# Antibody mutations against an ACT domain-containing protein

The target was an ACT domain-containing protein from Candidatus Thermoplasmatota, and the sequence used may represent just one of its domains.

Target sequence: METYIDVFLNVDGEKASIIFNKLSEMGLKYHIGKYDFIFDWKRIVSIKEELTFIDKIQEKLKGTGVILKFTTIR

Starting antibody Fv: VH: EVQLVESGGGLVQPGGSLRLSCAASGFTLGNVYVHWVRQAPGKGLEWVAYILINFEIMSYADSVKGRFTISADTSKNTAYLQMNSLRAEDTAVYYCAREEWNGKDDYFYWGQGTLVTVSS VL: DIQMTQSPSSLSASVGDRVTITCRASQSIDDDVAWYQQKPGKAPKLLIYSADNLKSGVPSRFSGSRSGTDFTLTISSLQPEDFATYYCQQLLISDGTFGQGTKVEIK

Co-folded model of the target and the binder:
Amino acid sequence: METYIDVFLNVDGEKASIIFNKLSEMGLKYHIGKYDFIFDWKRIVSIKEELTFIDKIQEKLKGTGVILKFTTIR
Amino acid sequence: EVQLVESGGGLVQPGGSLRLSCAASGFTLGNVYVHWVRQAPGKGLEWVAYILINFEIMSYADSVKGRFTISADTSKNTAYLQMNSLRAEDTAVYYCAREEWNGKDDYFYWGQGTLVTVSS
Amino acid sequence: DIQMTQSPSSLSASVGDRVTITCRASQSIDDDVAWYQQKPGKAPKLLIYSADNLKSGVPSRFSGSRSGTDFTLTISSLQPEDFATYYCQQLLISDGTFGQGTKVEIK
């Protein structure tokens, strides 16, 4: 399973470089193409595990003003 | 060089507790799966638990749920297995393992193991 | 919920023999299979990853193959140092299920 992430920056929010660094520190890979980041689970995971993953990313990025779109492909 | 070193094994009575440590060097634990796998004397390999450390996502084998807790301390680059309510059938060599990706494969990179003996 | 059924559980062979060990997955797992060698008192050592890729430093007499849900480890010419227990592992679903192992004894 892979989870793809699109980053939508707020011009009044945190700098793009800082947000991208925070996501990279969590182990997300910058993806060249349609999406900004990819996380490869290397396994099939439950919706509960996917939501925990999203919650941790939200905690990391709290206060930055960024909007994220998550797309999981099995 | 990548290394995983387990420690904290020993003799413990049934119902007792023990904490195993898995110290990593040559890589950072944060964005990988870390597993515990055990092997009872003369038996095969049995998966116990994993942690995906950066996301605090943990999974446990049914045989250990409610008794064992996997955790990590990223400042020490170390993973842990807290084992409570130990039983004779928990007697095994406990390995920690990193689930490794090298661009085209998945496999476990193993530590040397630490022996846990649960006996009266 | 993937089971890995490994066969045989043990075998005896002479130096120079061709040895074949098989794992069957209970459902499709693509090429997400690893093969390990374990000698007494030691941790498992990776031989083959992604079903048929030889790990660097492993002798070329070891090879892996896949046919559907059947995975095979082959030792083309058994050497004295190859006596060990061999395990397959699936890596598709969460817990990384192992086969029960195959003990290879050299006569």

The site spanned helical residues (Glu25, Met26, Glu49, Thr52, Phe53, Lys56 and Ile57), strand residues Phe39 and Asp40, and the loop stretches Gly27 to Lys29 and Trp41 to Val45. Antibody residues carry HC for heavy chain or LC for light chain, numbered sequentially along each, and unprefixed residues belong to the target.

All structures and effects on binding were computed, and none was tested experimentally. Each variant was made from, and compared with, the best design up to that point, called the current lead.

## HC p.Phe55Met

Methionine at HC position 55, in CDR-H2, was expected to hurt binding badly. HC Phe55 had rested against Met26, Phe39, Phe53, Lys56 and Ile57, whereas the variant could not be placed reliably. Methionine is also hydrophobic, but its flexible chain probably could not stand in for a broad, rigid ring.

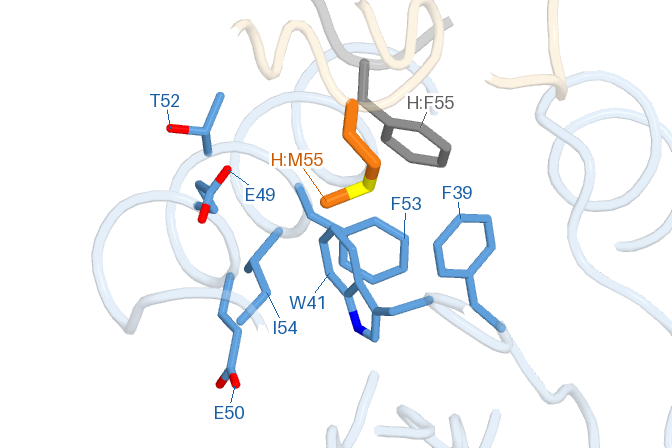
HC p.Phe55Met is overlaid on the earlier pose, with the old side chain gray, the new one orange and target residues, including Phe39, Trp41 and Phe53, blue. These views use one predicted model apiece and draw its polar contacts as dashes; a bond that most other predictions lack is treated as absent in the text.

## HC p.Leu52Asn

This CDR-H2 mutation was also expected to hurt, though less severely. HC Leu52 had packed against Phe39, and with asparagine no dependable binding arrangement emerged. A polar amide was probably a poor partner for that aromatic surface.

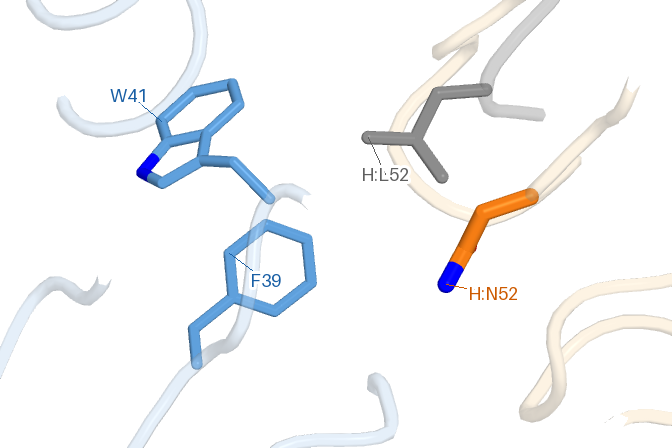
HC p.Leu52Asn is shown with target Phe39 and Trp41.

## LC p.Ser94Asp

Aspartate in CDR-L3 was expected to make little difference. LC Ser94 had lain against Arg43 and hydrogen-bonded to it through its own backbone. Aspartate instead brought a negative charge near Glu49, an apparent repulsion that carried no clear penalty. The starting design remained the current lead.

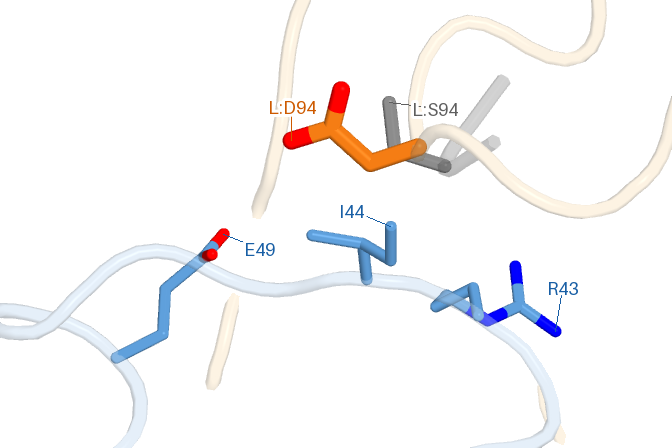
LC p.Ser94Asp is shown with target Arg43, Ile44 and Glu49.

## HC p.Trp101Leu

Leucine at this CDR-H3 position was expected to help, and the variant became the current lead. The tryptophan had leaned on Lys42, while leucine packed against Phe39. The backbone of HC Glu100 gained a hydrogen bond to Lys42, although that of LC Ser94 lost its bond to Arg43. The smaller hydrophobic side chain may have let the loop settle more comfortably.

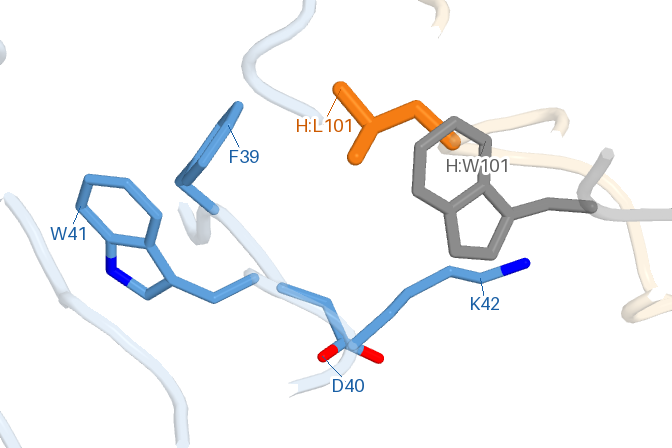
HC p.Trp101Leu is shown near target Phe39 and Lys42, with the old binder overlaid on the new pose.

## HC p.Phe55Ile

A large loss of binding was expected from isoleucine here. Of the phenylalanine's partners it kept only Phe53, and nearby HC Ile57 lost its own contact with that residue. A short, branched side chain apparently could not span the patch that the ring had covered.

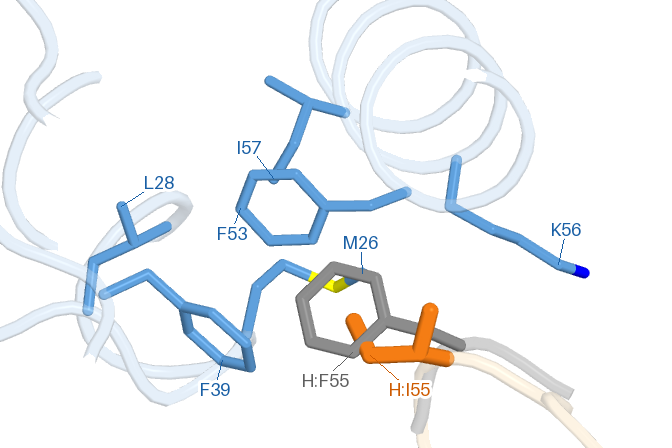
HC p.Phe55Ile is shown with target Met26, Phe39, Phe53, Lys56 and Ile57.

## LC p.Leu92Tyr

This CDR-L3 mutation was expected to help and joined HC p.Trp101Leu in the current lead. Like leucine, tyrosine packed on Ile44 and made a backbone-to-backbone hydrogen bond with it. The new hydrogen bonds lay elsewhere, from HC Asn54 to the Met26 backbone and from LC Ser94 to Glu49. The benefit may therefore have come from a subtle reseating of the antibody.

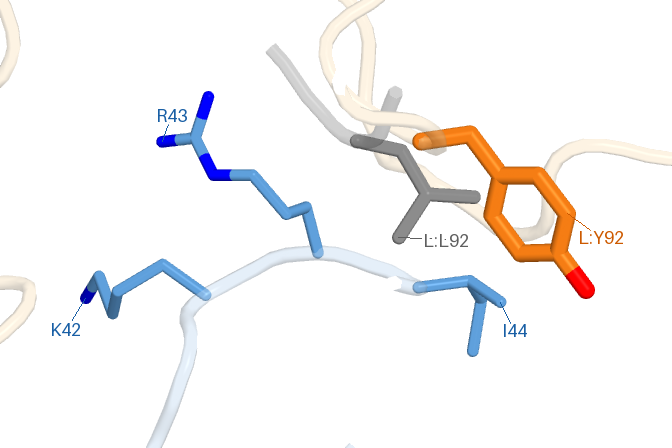
LC p.Leu92Tyr is shown with target Lys42, Arg43 and Ile44.

## HC p.Tyr107Arg

Arginine at this CDR-H3 position was expected neither to help nor to hurt, and it was not kept. The tyrosine had made no consistent target contact, and arginine only grazed Lys42, suggesting a position at the edge of the interface.

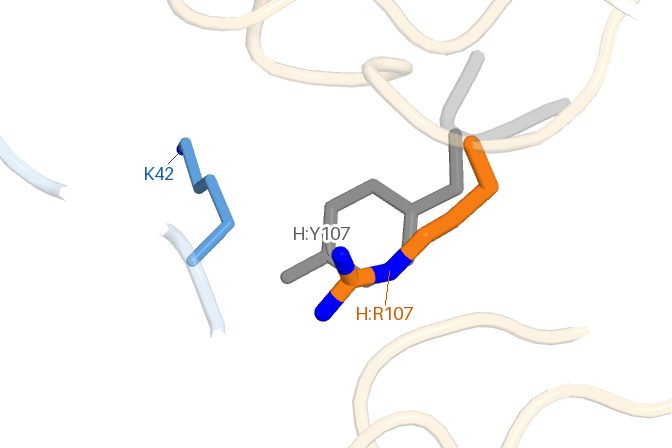
HC p.Tyr107Arg is shown with target Lys42.

## HC p.Ile57Val

Trimming this CDR-H2 side chain was expected to help, and the mutation was carried into the current lead. Valine kept isoleucine's contacts with Trp41, Glu49, Thr52 and Phe53. Meanwhile HC Phe55 reached Leu28, and HC Asn102 came to rest on Lys29. Removing a single carbon may have allowed a closer approach while preserving the hydrophobic fit.

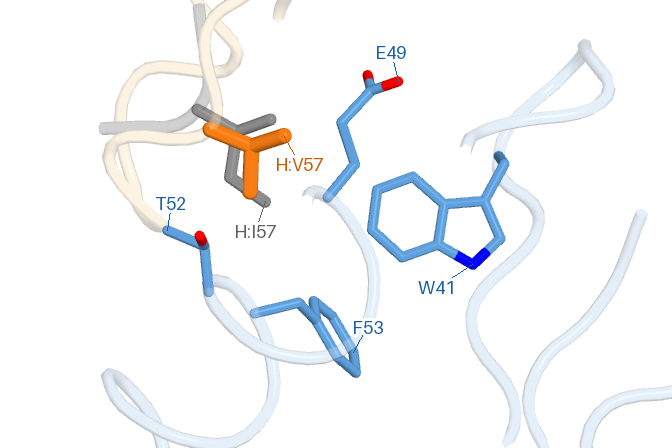
HC p.Ile57Val is shown with target Trp41, Glu49, Thr52 and Phe53.

## HC p.Val34Ile

No real change was expected from this CDR-H1 mutation, so the current lead stood. Neither valine nor isoleucine engaged the target consistently, which probably left the extra carbon little to influence.

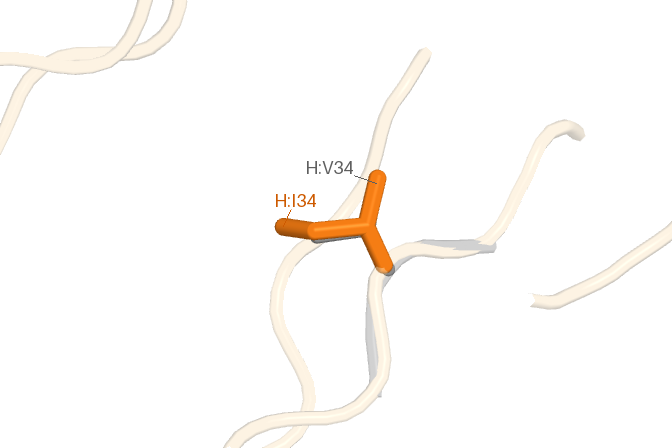
HC p.Val34Ile is shown, with no target residue near enough to draw.

## HC p.Glu99Gln

Neutralizing this CDR-H3 glutamate was expected to hurt. Its salt bridge with Arg43 became a hydrogen bond. HC Tyr33 lost its hydrogen bond to Arg43, and packing of HC Asn54 on Met26 and HC Asn102 on Lys29 disappeared. New backbone hydrogen bonds, from HC Gly103 to Lys42 and LC Ile93 to Arg43, apparently did not compensate. Since glutamine has nearly glutamate's shape, the charge itself probably mattered.

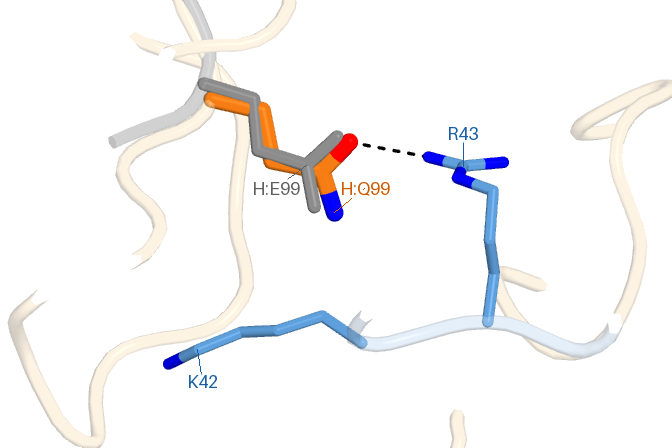
HC p.Glu99Gln is shown with target Lys42 and Arg43.

## HC p.Val57Arg

Arginine here was expected to hurt greatly. Valine had fitted against Trp41, Glu49, Thr52 and Phe53, but the variant yielded no trustworthy pose. Although Glu49 offered an opposite charge, the space was probably too tight and too hydrophobic for a long, charged side chain.

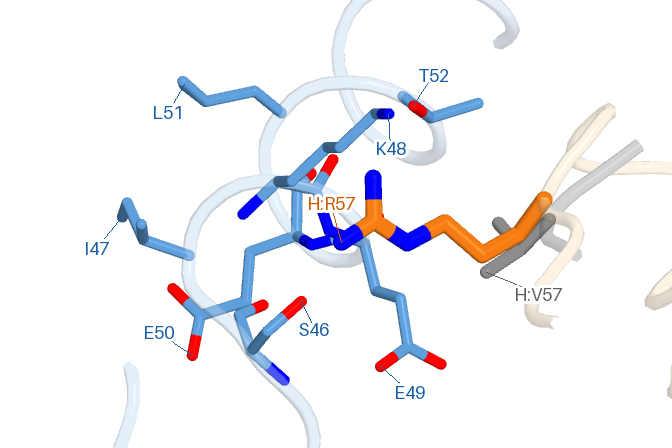
HC p.Val57Arg is overlaid on the earlier pose, near target Lys48, Glu49 and Thr52.

## LC p.Ser94Arg

This mutation was expected to hurt binding severely. By then LC Ser94 made a backbone-to-backbone hydrogen bond with Ile44 and also hydrogen-bonded to Glu49, whereas arginine merely brushed those residues and Arg43. HC Asn31 lost Gly27, HC Asn102 lost Lys29 and HC Tyr33 lost its hydrogen bond to Arg43, though the HC Glu100 backbone gained one to Lys42. Given that the smaller aspartate had been tolerated, bulk or positive charge beside Arg43 was a plausible cause.

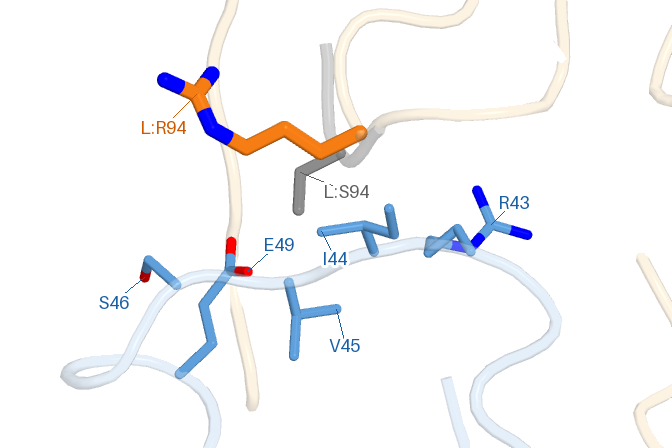
LC p.Ser94Arg is shown with target Arg43, Ile44 and Glu49.

## HC p.Phe55Ile, revisited

In the updated current lead, isoleucine was again expected to hurt substantially. It touched Phe39, Phe53 and Lys56 but gave up Met26, Leu28 and Ile57. HC Asn54 also lost its hydrogen bond and packing with Met26, while the HC Gly103 backbone gained a bond to Lys42. The intervening mutations had apparently not made the ring dispensable.

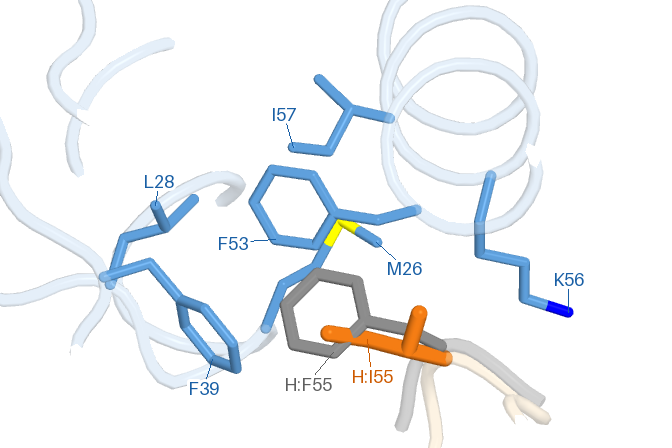
HC p.Phe55Ile is shown with target Met26, Leu28, Phe39, Phe53, Lys56 and Ile57.

## HC p.Glu99Ser

With serine, the expected harm was large. The salt bridge to Arg43 gave way to a glancing contact. HC Tyr33 lost its hydrogen bond to Arg43, HC Tyr50 its packing on that residue, and HC Asn31 its contact with Gly27. Serine lacked both charge and reach, which may explain why it fared worse than glutamine.

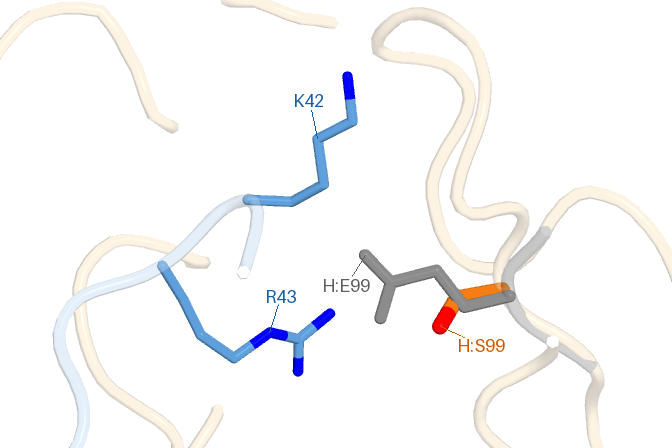
HC p.Glu99Ser is shown with target Lys42 and Arg43.

## HC p.Phe55Asp

Aspartate was expected to hurt binding profoundly. The ring's broad packing was replaced by a complex that could not be modeled with confidence. Even with Lys56 nearby, a small carboxylate was probably ill suited to this largely nonpolar patch.

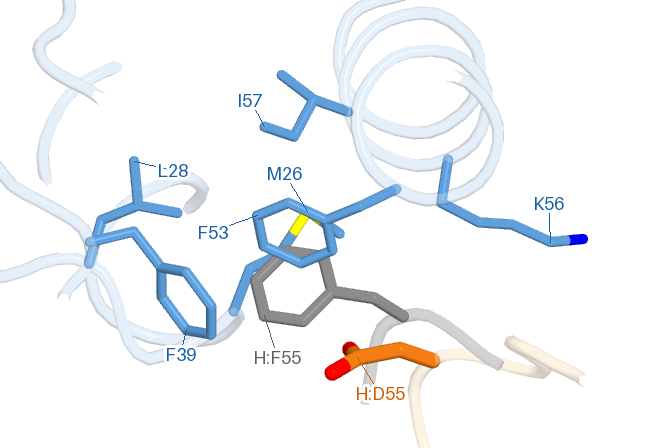
HC p.Phe55Asp is shown with target Met26, Leu28, Phe39, Phe53, Lys56 and Ile57.

## The final design

The best design combined HC p.Ile57Val/p.Trp101Leu with LC p.Leu92Tyr. Its interface was modeled confidently, and it was expected to bind far better than the starting antibody.

Final sequence: VH: EVQLVESGGGLVQPGGSLRLSCAASGFTLGNVYVHWVRQAPGKGLEWVAYILINFEVMSYADSVKGRFTISADTSKNTAYLQMNSLRAEDTAVYYCAREELNGKDDYFYWGQGTLVTVSS VL: DIQMTQSPSSLSASVGDRVTITCRASQSIDDDVAWYQQKPGKAPKLLIYSADNLKSGVPSRFSGSRSGTDFTLTISSLQPEDFATYYCQQLYISDGTFGQGTKVEIK

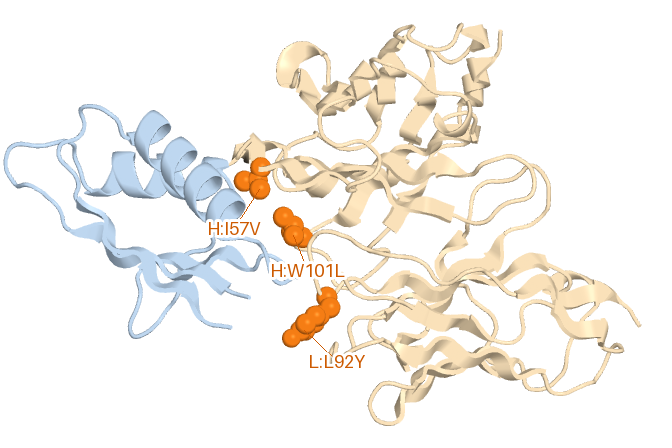
The whole final complex is shown with the target pale blue, the antibody pale orange and the side chains that differ from the start as orange spheres.

## What the target wanted from a binder

The predictions favored a hydrophobic CDR-H2 of the right shape. They called for the ring of HC Phe55 across Met26, Leu28, Phe39, Phe53, Lys56 and Ile57, compact HC Val57 against Trp41 and Phe53, and nonpolar HC Leu52 on Phe39. In CDR-H3, leucine was preferred to tryptophan at HC position 101, finally touching both Phe39 and Lys42.

They also favored a negative charge at HC position 99 to pair with Arg43, supported by HC Tyr33 and HC Tyr50, neither of which was mutated. In CDR-L3, tyrosine at LC position 92 and a small residue at LC position 94 suited the region around Ile44, where the final design paired backbone to backbone.

The models argued against nonaromatic replacements for HC Phe55, a polar amide at HC position 52, loss of the HC Glu99 charge, and arginine at HC position 57 or LC position 94, even with Glu49 close by.